The binder covers a largely helical face of FliS, a flagellar secretion chaperone from Eubacteriales. Aromatic side chains and methionines run across this surface, with charged and polar groups among them, and a 65-residue minibinder lies against it using three helices.

The target sequence: MLENPYQQYKQISIMTASPGELTLMLYDGCLKQIGLANKFIDSHEKKNIALQKAQAILTELMSTLDMDYEISYNLFHMYEFIFRLLVHANIKNSKEDLDHASALLSDLRQAWAETVNKHRRGLHNDE

The starting binder sequence: MSSRLDRRYFRFLEREYPNMSDEDKEEAVRRFAKLRKNGKSMSPEELREHMREFSEFMDRALARA

The predicted pose of the binder on its target:
Amino acid sequence: MLENPYQQYKQISIMTASPGELTLMLYDGCLKQIGLANKFIDSHEKKNIALQKAQAILTELMSTLDMDYEISYNLFHMYEFIFRLLVHANIKNSKEDLDHASALLSDLRQAWAETVNKHRRGLHNDE
Amino acid sequence: MSSRLDRRYFRFLEREYPNMSDEDKEEAVRRFAKLRKNGKSMSPEELREHMREFSEFMDRALARA
């Protein structure tokens, strides 16, 4: 007997998120770390830790790409450019580079979220 | 071999980095192919190091442009 189907659905969704949902989760994690680096710009130690984590998430995103698809080349270079902005921001303590990286990643996230939501809206609730 | 993917990436570089020399575009293609071929066998730390090297190469290539 299922005591709480809504809670069971949430657990399954977290553990078995679709590739698009996993990508959104990685974007959110990366944006969080860039935001922390921006917040802690005056603490080299905290800023550096946050940026190393953001870089690790970017390499994870790169490792998920299937290079048999043309969009993957676009995404690789978007991720690479953001990676380079974070390297430069860390060396130069540049909030401008952090803001630029955050804006680009936010645009990517919005585009992916709209695609995921568009597919979900295409599935009507059969209640 | 991987010439179709290499040509597609080279054309992408022509569009996105029009001022990068052909020599540097070819080097980017070689580095990307090596990363693509070996990336699944790399640890997370190795992958980040390879991406740092790629980023340093890109910085130099764009500075030459």

Every structure and binding effect described here is computed, and none is measured. Mutations are always in the binder, and each variant is built from and compared with the incumbent, the best design so far.

## Two rings on the first helix

The binder's Tyr9 and Phe12 both lie against target Tyr73 and His77; Tyr9 also hydrogen-bonds to His77, and Phe12 reaches target Asn74. What comes of Tyr9Phe/Phe12Leu?

The variant is predicted to bind far more weakly, and it cannot be placed reliably on the target. Losing a hydrogen-bonding hydroxyl and a neighboring ring together may loosen this patch.

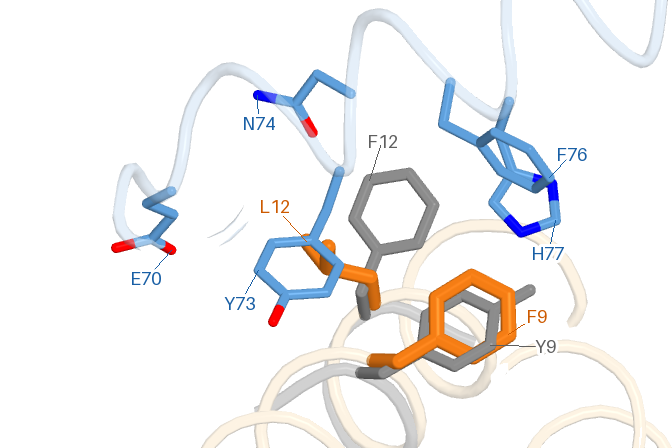
Tyr9Phe/Phe12Leu laid onto the incumbent's pose near target Tyr73 and His77, with old side chains gray, new ones orange and target residues blue. Each close-up shows one of several predicted models, with close polar atoms joined by dashes; the text follows the consensus of the predictions, so the two can differ.

## A pair of arginines

Binder Arg8 forms a salt bridge with target Glu70 and leans on Tyr73, while binder Arg52 touches target Phe83. How does Arg8Lys/Arg52Gln fare?

It is expected to be a stronger binder and becomes the incumbent. Lys8 keeps Tyr73 but trades the bridge for a hydrogen bond to the backbone of target Asp68. The binder's Gln52 touches target Phe83 and Val87, and its Arg48 gains a hydrogen bond to target Gln55. Neutral glutamine may suit that nonpolar patch, though either mutation could be responsible.

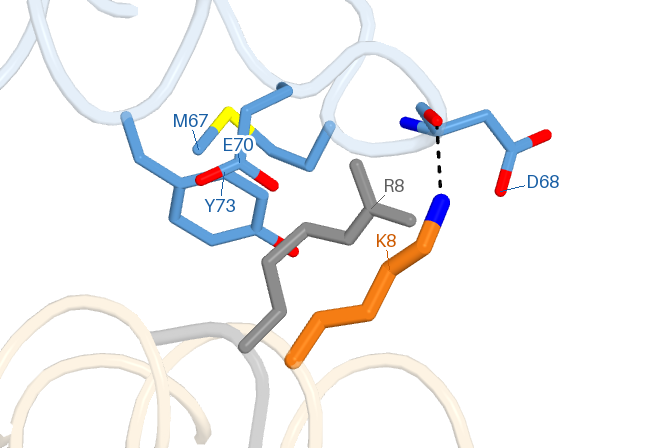
Arg8Lys beside target Asp68, Glu70 and Tyr73.

## Near both ends of the chain

Binder Phe12 still meets target Tyr73, Asn74 and His77, and binder Leu62 only grazes target Arg84. What does Phe12Leu/Leu62Tyr do?

It is predicted to weaken binding greatly, leaving no dependable model of the complex. The smaller leucine may leave a gap, or the tyrosine may fit poorly.

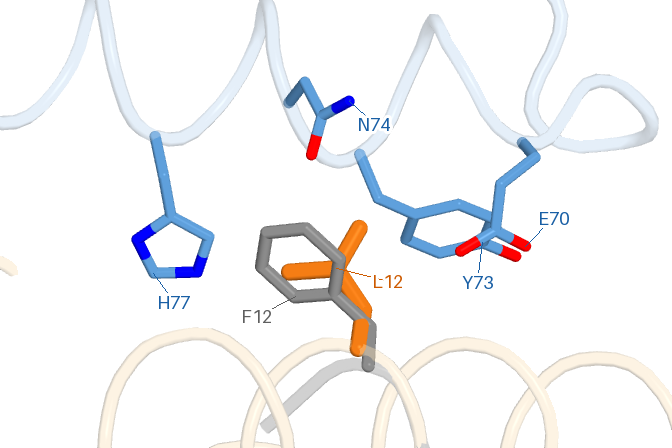
Phe12Leu laid onto the incumbent's pose near target Tyr73, Asn74 and His77.

## Threonine, histidine and tryptophan

Binder Tyr9 hydrogen-bonds to target His77, and Arg15 pairs with target Glu70. Binder Met51 nestles among target Thr59, Met62, Phe76, Glu80 and Phe83. Where does Tyr9Thr/Arg15His/Met51Trp lead?

This combination is expected to hurt badly, and its position on the target is uncertain. A rigid indole may not fit where flexible methionine does, but a ring and a positive charge also disappear from the first helix.

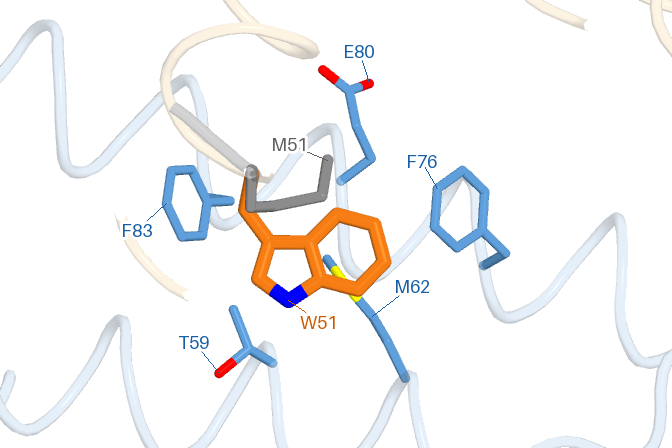
Met51Trp laid onto the incumbent's pose among target Thr59, Met62, Phe76, Glu80 and Phe83.

## Moving a tyrosine

Binder Lys8 bonds to the backbone of target Asp68, Tyr9 lies on target Tyr73 and His77, and Arg36 touches target Met67. How does Lys8Tyr/Tyr9Leu/Arg36Val compare?

A much weaker binder is expected, with no trustworthy placement. A tyrosine at position 8 points in a different direction around the helix, so it probably cannot replace Tyr9; two positive charges are lost as well.

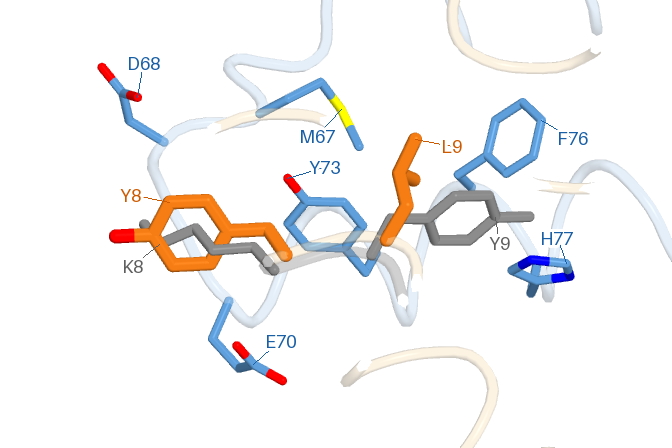
Lys8Tyr/Tyr9Leu laid onto the incumbent's pose near target Asp68, Glu70, Tyr73 and His77.

## Nonpolar side chains for arginines

Binder Arg15 pairs with target Glu70. Arg48 stretches along target Gln52, Gln55 and Phe83, hydrogen-bonding to Gln55. What follows from Arg15Leu/Arg48Met?

The variant is predicted to bind much more weakly, and the modelled arrangement is unreliable. Both replacements keep hydrocarbon bulk but cannot form arginine's polar bonds, which may be what is missed.

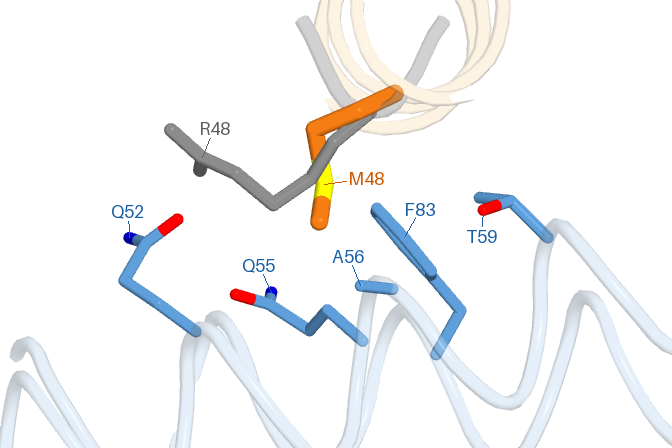
Arg48Met beside target Gln52, Gln55 and Phe83.

## Along the third helix

Binder Arg48 holds target Gln55, and nearby Phe54 rests on target Phe76 and Glu80. What is the effect of Arg48Glu/Phe54Met?

Together they are predicted to weaken binding sharply, and no convincing complex emerges. Reversing the charge or removing the ring could each unsettle this helix's fit.

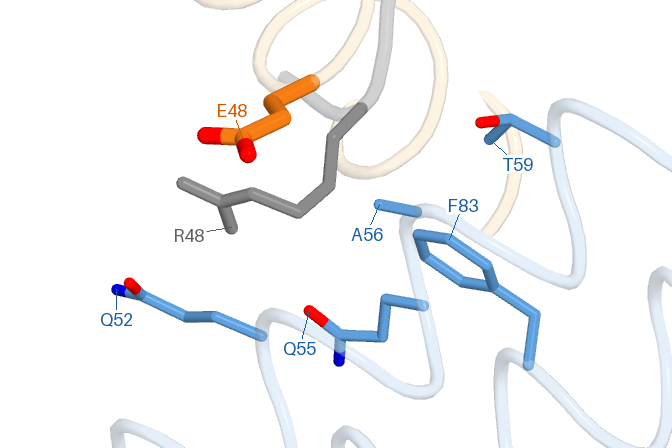
Arg48Glu laid onto the incumbent's pose near target Gln52, Gln55 and Phe83.

## Two shorter side chains

Binder Glu16 has no consistent target partner, and Arg36 touches target Met67. How does Glu16Asp/Arg36Ile turn out?

It is expected to hurt considerably. Asp16 hydrogen-bonds to target His77 and Ile36 reaches both Met67 and Phe76, yet binder Lys8 and Tyr9 lose their hydrogen bonds and Arg15 its salt bridge. Those losses may outweigh the gains, and both new residues are also poorer helix formers.

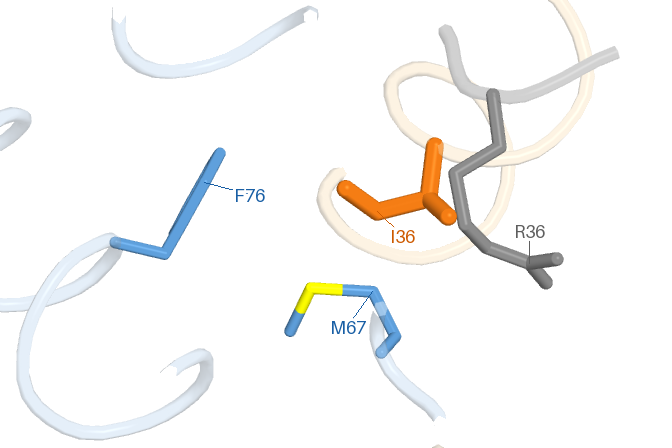
Arg36Ile beside target Met67 and Phe76.

## One face of the first helix

Binder Tyr9 and Phe12 cover target Tyr73 and His77, with Arg15 bridging to target Glu70. What happens with Tyr9Arg/Phe12Ile/Arg15Lys?

Far weaker binding is predicted, without a credible placement. Lysine preserves the charge at position 15, so suspicion falls more on the two lost rings, though neither is tested alone.

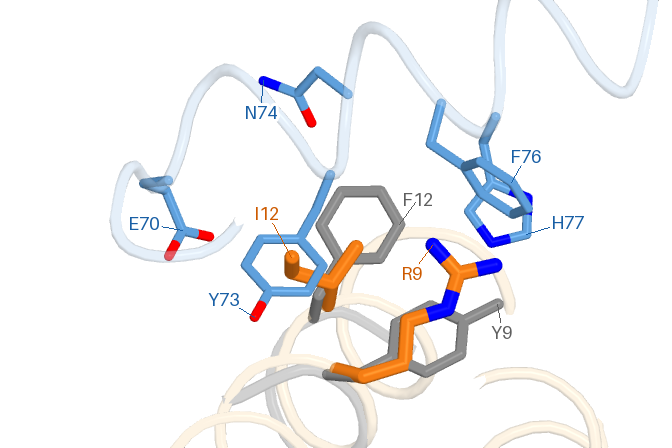
Tyr9Arg/Phe12Ile laid onto the incumbent's pose near target Tyr73, Asn74, Phe76 and His77.

## One mutation in each helix

Binder Phe12 meets target Tyr73, Asn74 and His77, Leu35 has no steady partner, and Leu47 touches target Thr59. What does Phe12Leu/Leu35Phe/Leu47Arg bring?

This variant is predicted to bind more tightly, and all three mutations carry forward. Leu12 keeps the old ring's partners. Phe35 reaches target Met62, Ser63 and Phe76, while Arg47 retains Thr59, touches Ser63 and forms a salt bridge with target Glu60. Binder Tyr9 shifts from target His77 toward Phe76, and Tyr17 gains a hydrogen bond to target Arg84.

The added ring and charge pair plausibly drive the gain. Leucine is evidently acceptable at position 12 in this company, so the earlier setbacks cannot simply be blamed on it.

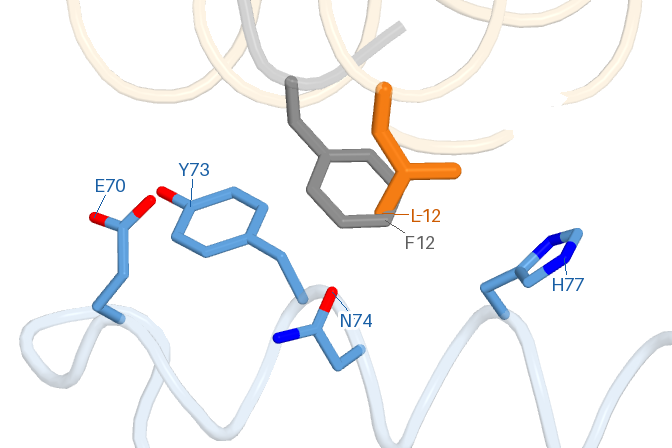
Phe12Leu beside target Tyr73, Asn74 and His77.

## Arginines restored, a ring added

Binder Lys8 now pairs with target Glu70 and leans on Tyr73. The binder's Gln52 skims target Gln55, Phe83 and Val87, and Met58 touches target Arg84. How does Lys8Arg/Gln52Arg/Met58Phe fare?

Predicted binding is about the same, so the incumbent stays. Arg8 adds a bond to the backbone of target Asp68, Arg52 just brushes Phe83, and Phe58 extends to target Glu80. These differences may be minor or may cancel.

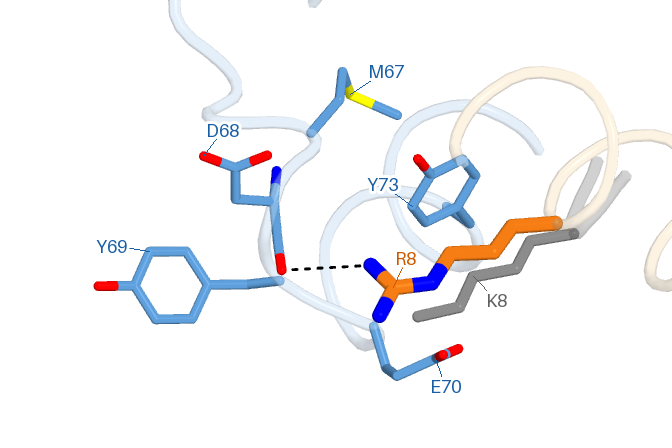
Lys8Arg beside target Asp68, Glu70 and Tyr73.

## Proline and tyrosine

Binder Leu5, early in the first helix, touches target Met67 and Tyr73; Arg31, in the second, makes no lasting target contact. What results from Leu5Pro/Arg31Tyr?

The pair is expected to help and gives a new incumbent. Pro5 keeps only Tyr73, and Tyr31 finds no steady partner. Binder Phe35 gains target Thr59, while Met51 and Phe54 lose target Phe76. These contacts do not explain the gain; an effect on the binder's own fold is possible, since proline can suit a helix's first turn.

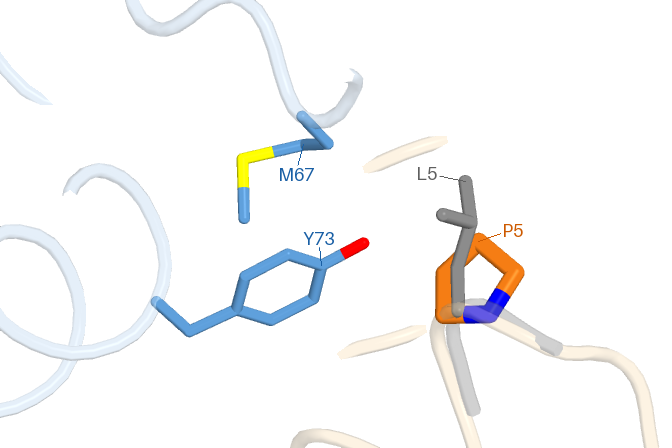
Leu5Pro beside target Met67 and Tyr73.

## Redistributing aromatic rings

Binder Tyr17, in a loop, touches target His77 and hydrogen-bonds to Arg84. Phe32 lies against target Met67, Tyr73 and Phe76, and Ser55 meets target Arg84. What about Tyr17Leu/Phe32Ile/Ser55Tyr?

The result is expected to be a far weaker binder, with its placement left in doubt. Two well-connected rings are gone, and a tyrosine may be too large for the serine's space.

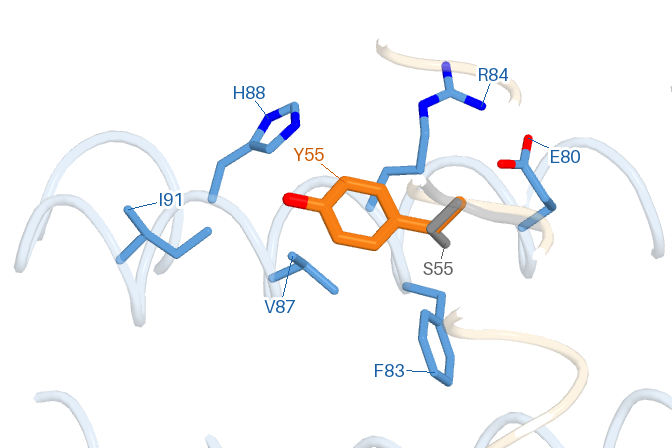
Ser55Tyr laid onto the incumbent's pose near target Glu80, Phe83, Arg84 and His88.

## Asparagine and methionine

Binder Arg15 now only brushes target Asn74, and Arg36 still touches target Met67. What does Arg15Asn/Arg36Met change?

Predicted binding hardly moves, and the incumbent is kept. Asn15 has no regular partner, while Met36 touches target Met67 and Phe76, and binder Phe54 regains Phe76. Neither arginine seems essential at this stage.

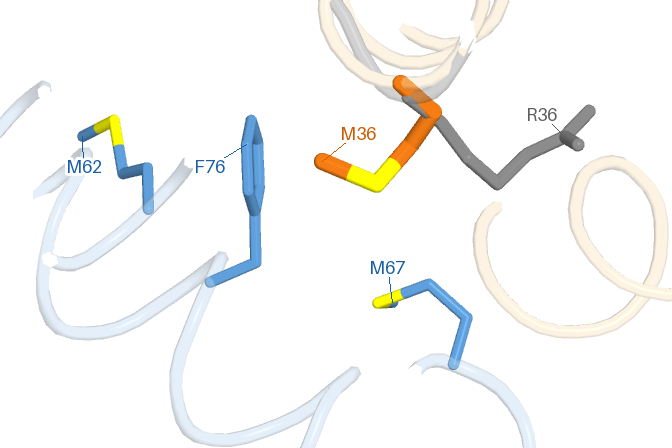
Arg36Met beside target Met62, Met67 and Phe76.

## The edge and the center

Binder Lys8 pairs with target Glu70 and touches Tyr73, while Met51 sits among target Thr59, Met62, Glu80 and Phe83. How does Lys8Ile/Met51Trp perform?

It is predicted to bind far more weakly, and no reliable arrangement is found. Tryptophan again accompanies a large loss, consistent with crowding, but isoleucine also forfeits the salt bridge.

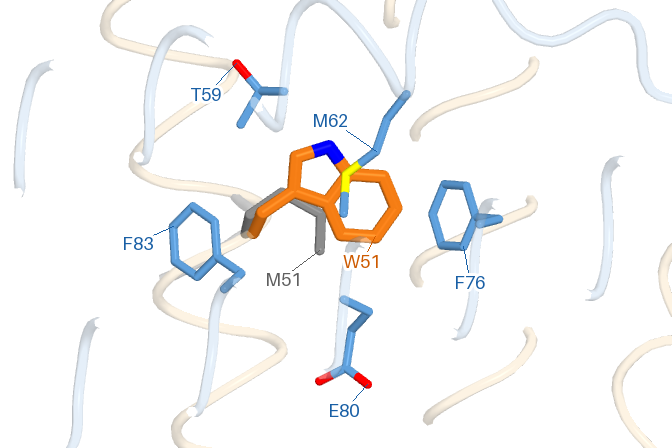
Met51Trp laid onto the incumbent's pose among target Thr59, Met62, Phe76, Glu80 and Phe83.

## Serine, glutamate and phenylalanine

Binder Lys8 bridges to target Glu70, Arg48 lies along target Gln52, Gln55 and Phe83, and Met58 touches target Arg84. What comes of Lys8Ser/Arg48Glu/Met58Phe?

The trio is predicted to weaken binding severely. Ser8 hydrogen-bonds to Glu70, Glu48 bonds to Gln55 and keeps Phe83, and Phe58 adds target Glu80, but binder Tyr9 loses target Tyr73 and Phe35 loses Thr59. Phe58 appeared earlier in a variant with little effect, so the likelier cause is the loss of positive charge facing an acidic surface.

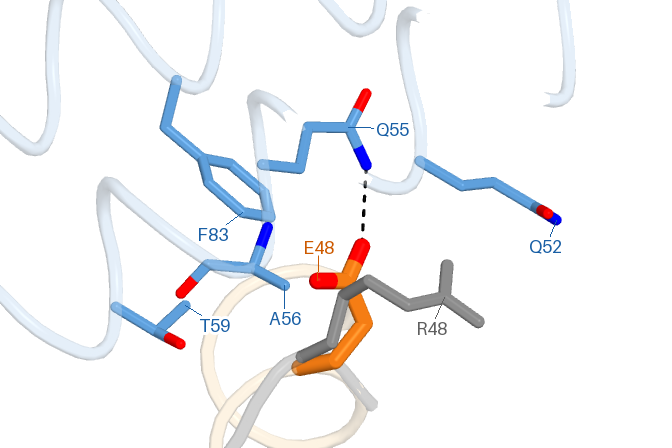
Arg48Glu beside target Gln52, Gln55 and Phe83.

## Neighboring arginines and a ring

Binder Arg47 touches target Thr59 and pairs with Glu60, Arg48 lies along target Gln52, Gln55 and Phe83, and Phe54 meets target Glu80. Where does Arg47Glu/Arg48Ala/Phe54His land?

It is expected to be a weaker binder, so the incumbent stands. Glu47 sits close to the like charge of target Glu60, Ala48 only grazes Thr59 and Phe83, and His54 touches target Phe76. Repulsion and lost coverage probably both contribute.

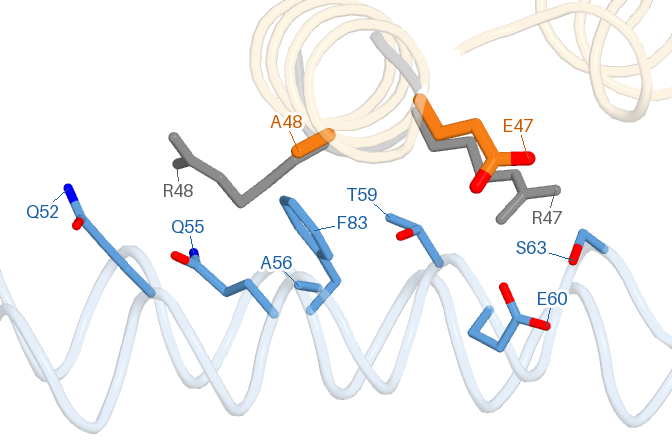
Arg47Glu/Arg48Ala beside target Gln55, Thr59, Glu60 and Phe83.

## What the predictions favor

The best design carries Leu5Pro/Arg8Lys/Phe12Leu/Arg31Tyr/Leu35Phe/Leu47Arg/Arg52Gln. It is predicted to bind much more tightly than the start, with a confidently modelled interface.

Its sequence: MSSRPDRKYFRLLEREYPNMSDEDKEEAVRYFAKFRKNGKSMSPEERREHMQEFSEFMDRALARA

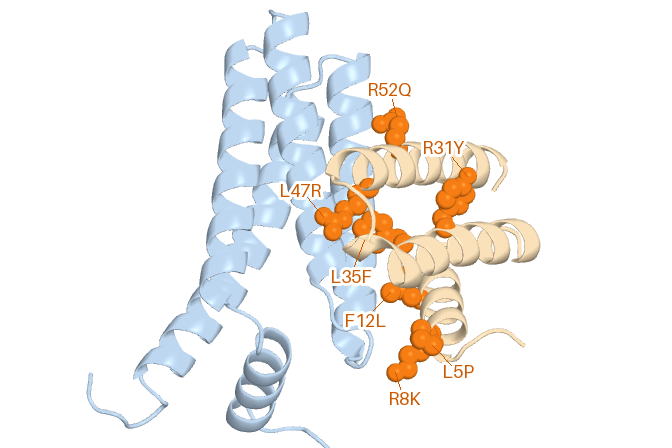
The final complex, with the target pale blue, the binder pale orange and side chains that differ from the start as orange spheres.

Because mutations always came in groups, each preference is an inference. The predictions favor a nonpolar center: binder Tyr9, Phe32 and Phe35 around target Phe76 and its neighbors, leucine at 12 against target Tyr73 and His77, and flexible Met51 between target Met62 and Phe83. Binder Tyr17 and Asp59 add hydrogen bonds to target Arg84 and His88.

Around that center they favor long, positive side chains: lysine or arginine at binder position 8 for target Glu70, arginine at 47 for target Glu60, and arginine at 48 along target Gln55 and Phe83. Binder positions 15, 36, 52 and 58 appear to allow some variation.

The changes to avoid are replacing Tyr9 or Arg48, removing the charge at 8, putting an acid at 47, and introducing tryptophan at 51. Every variant containing one of these is predicted to bind more weakly than the design it came from.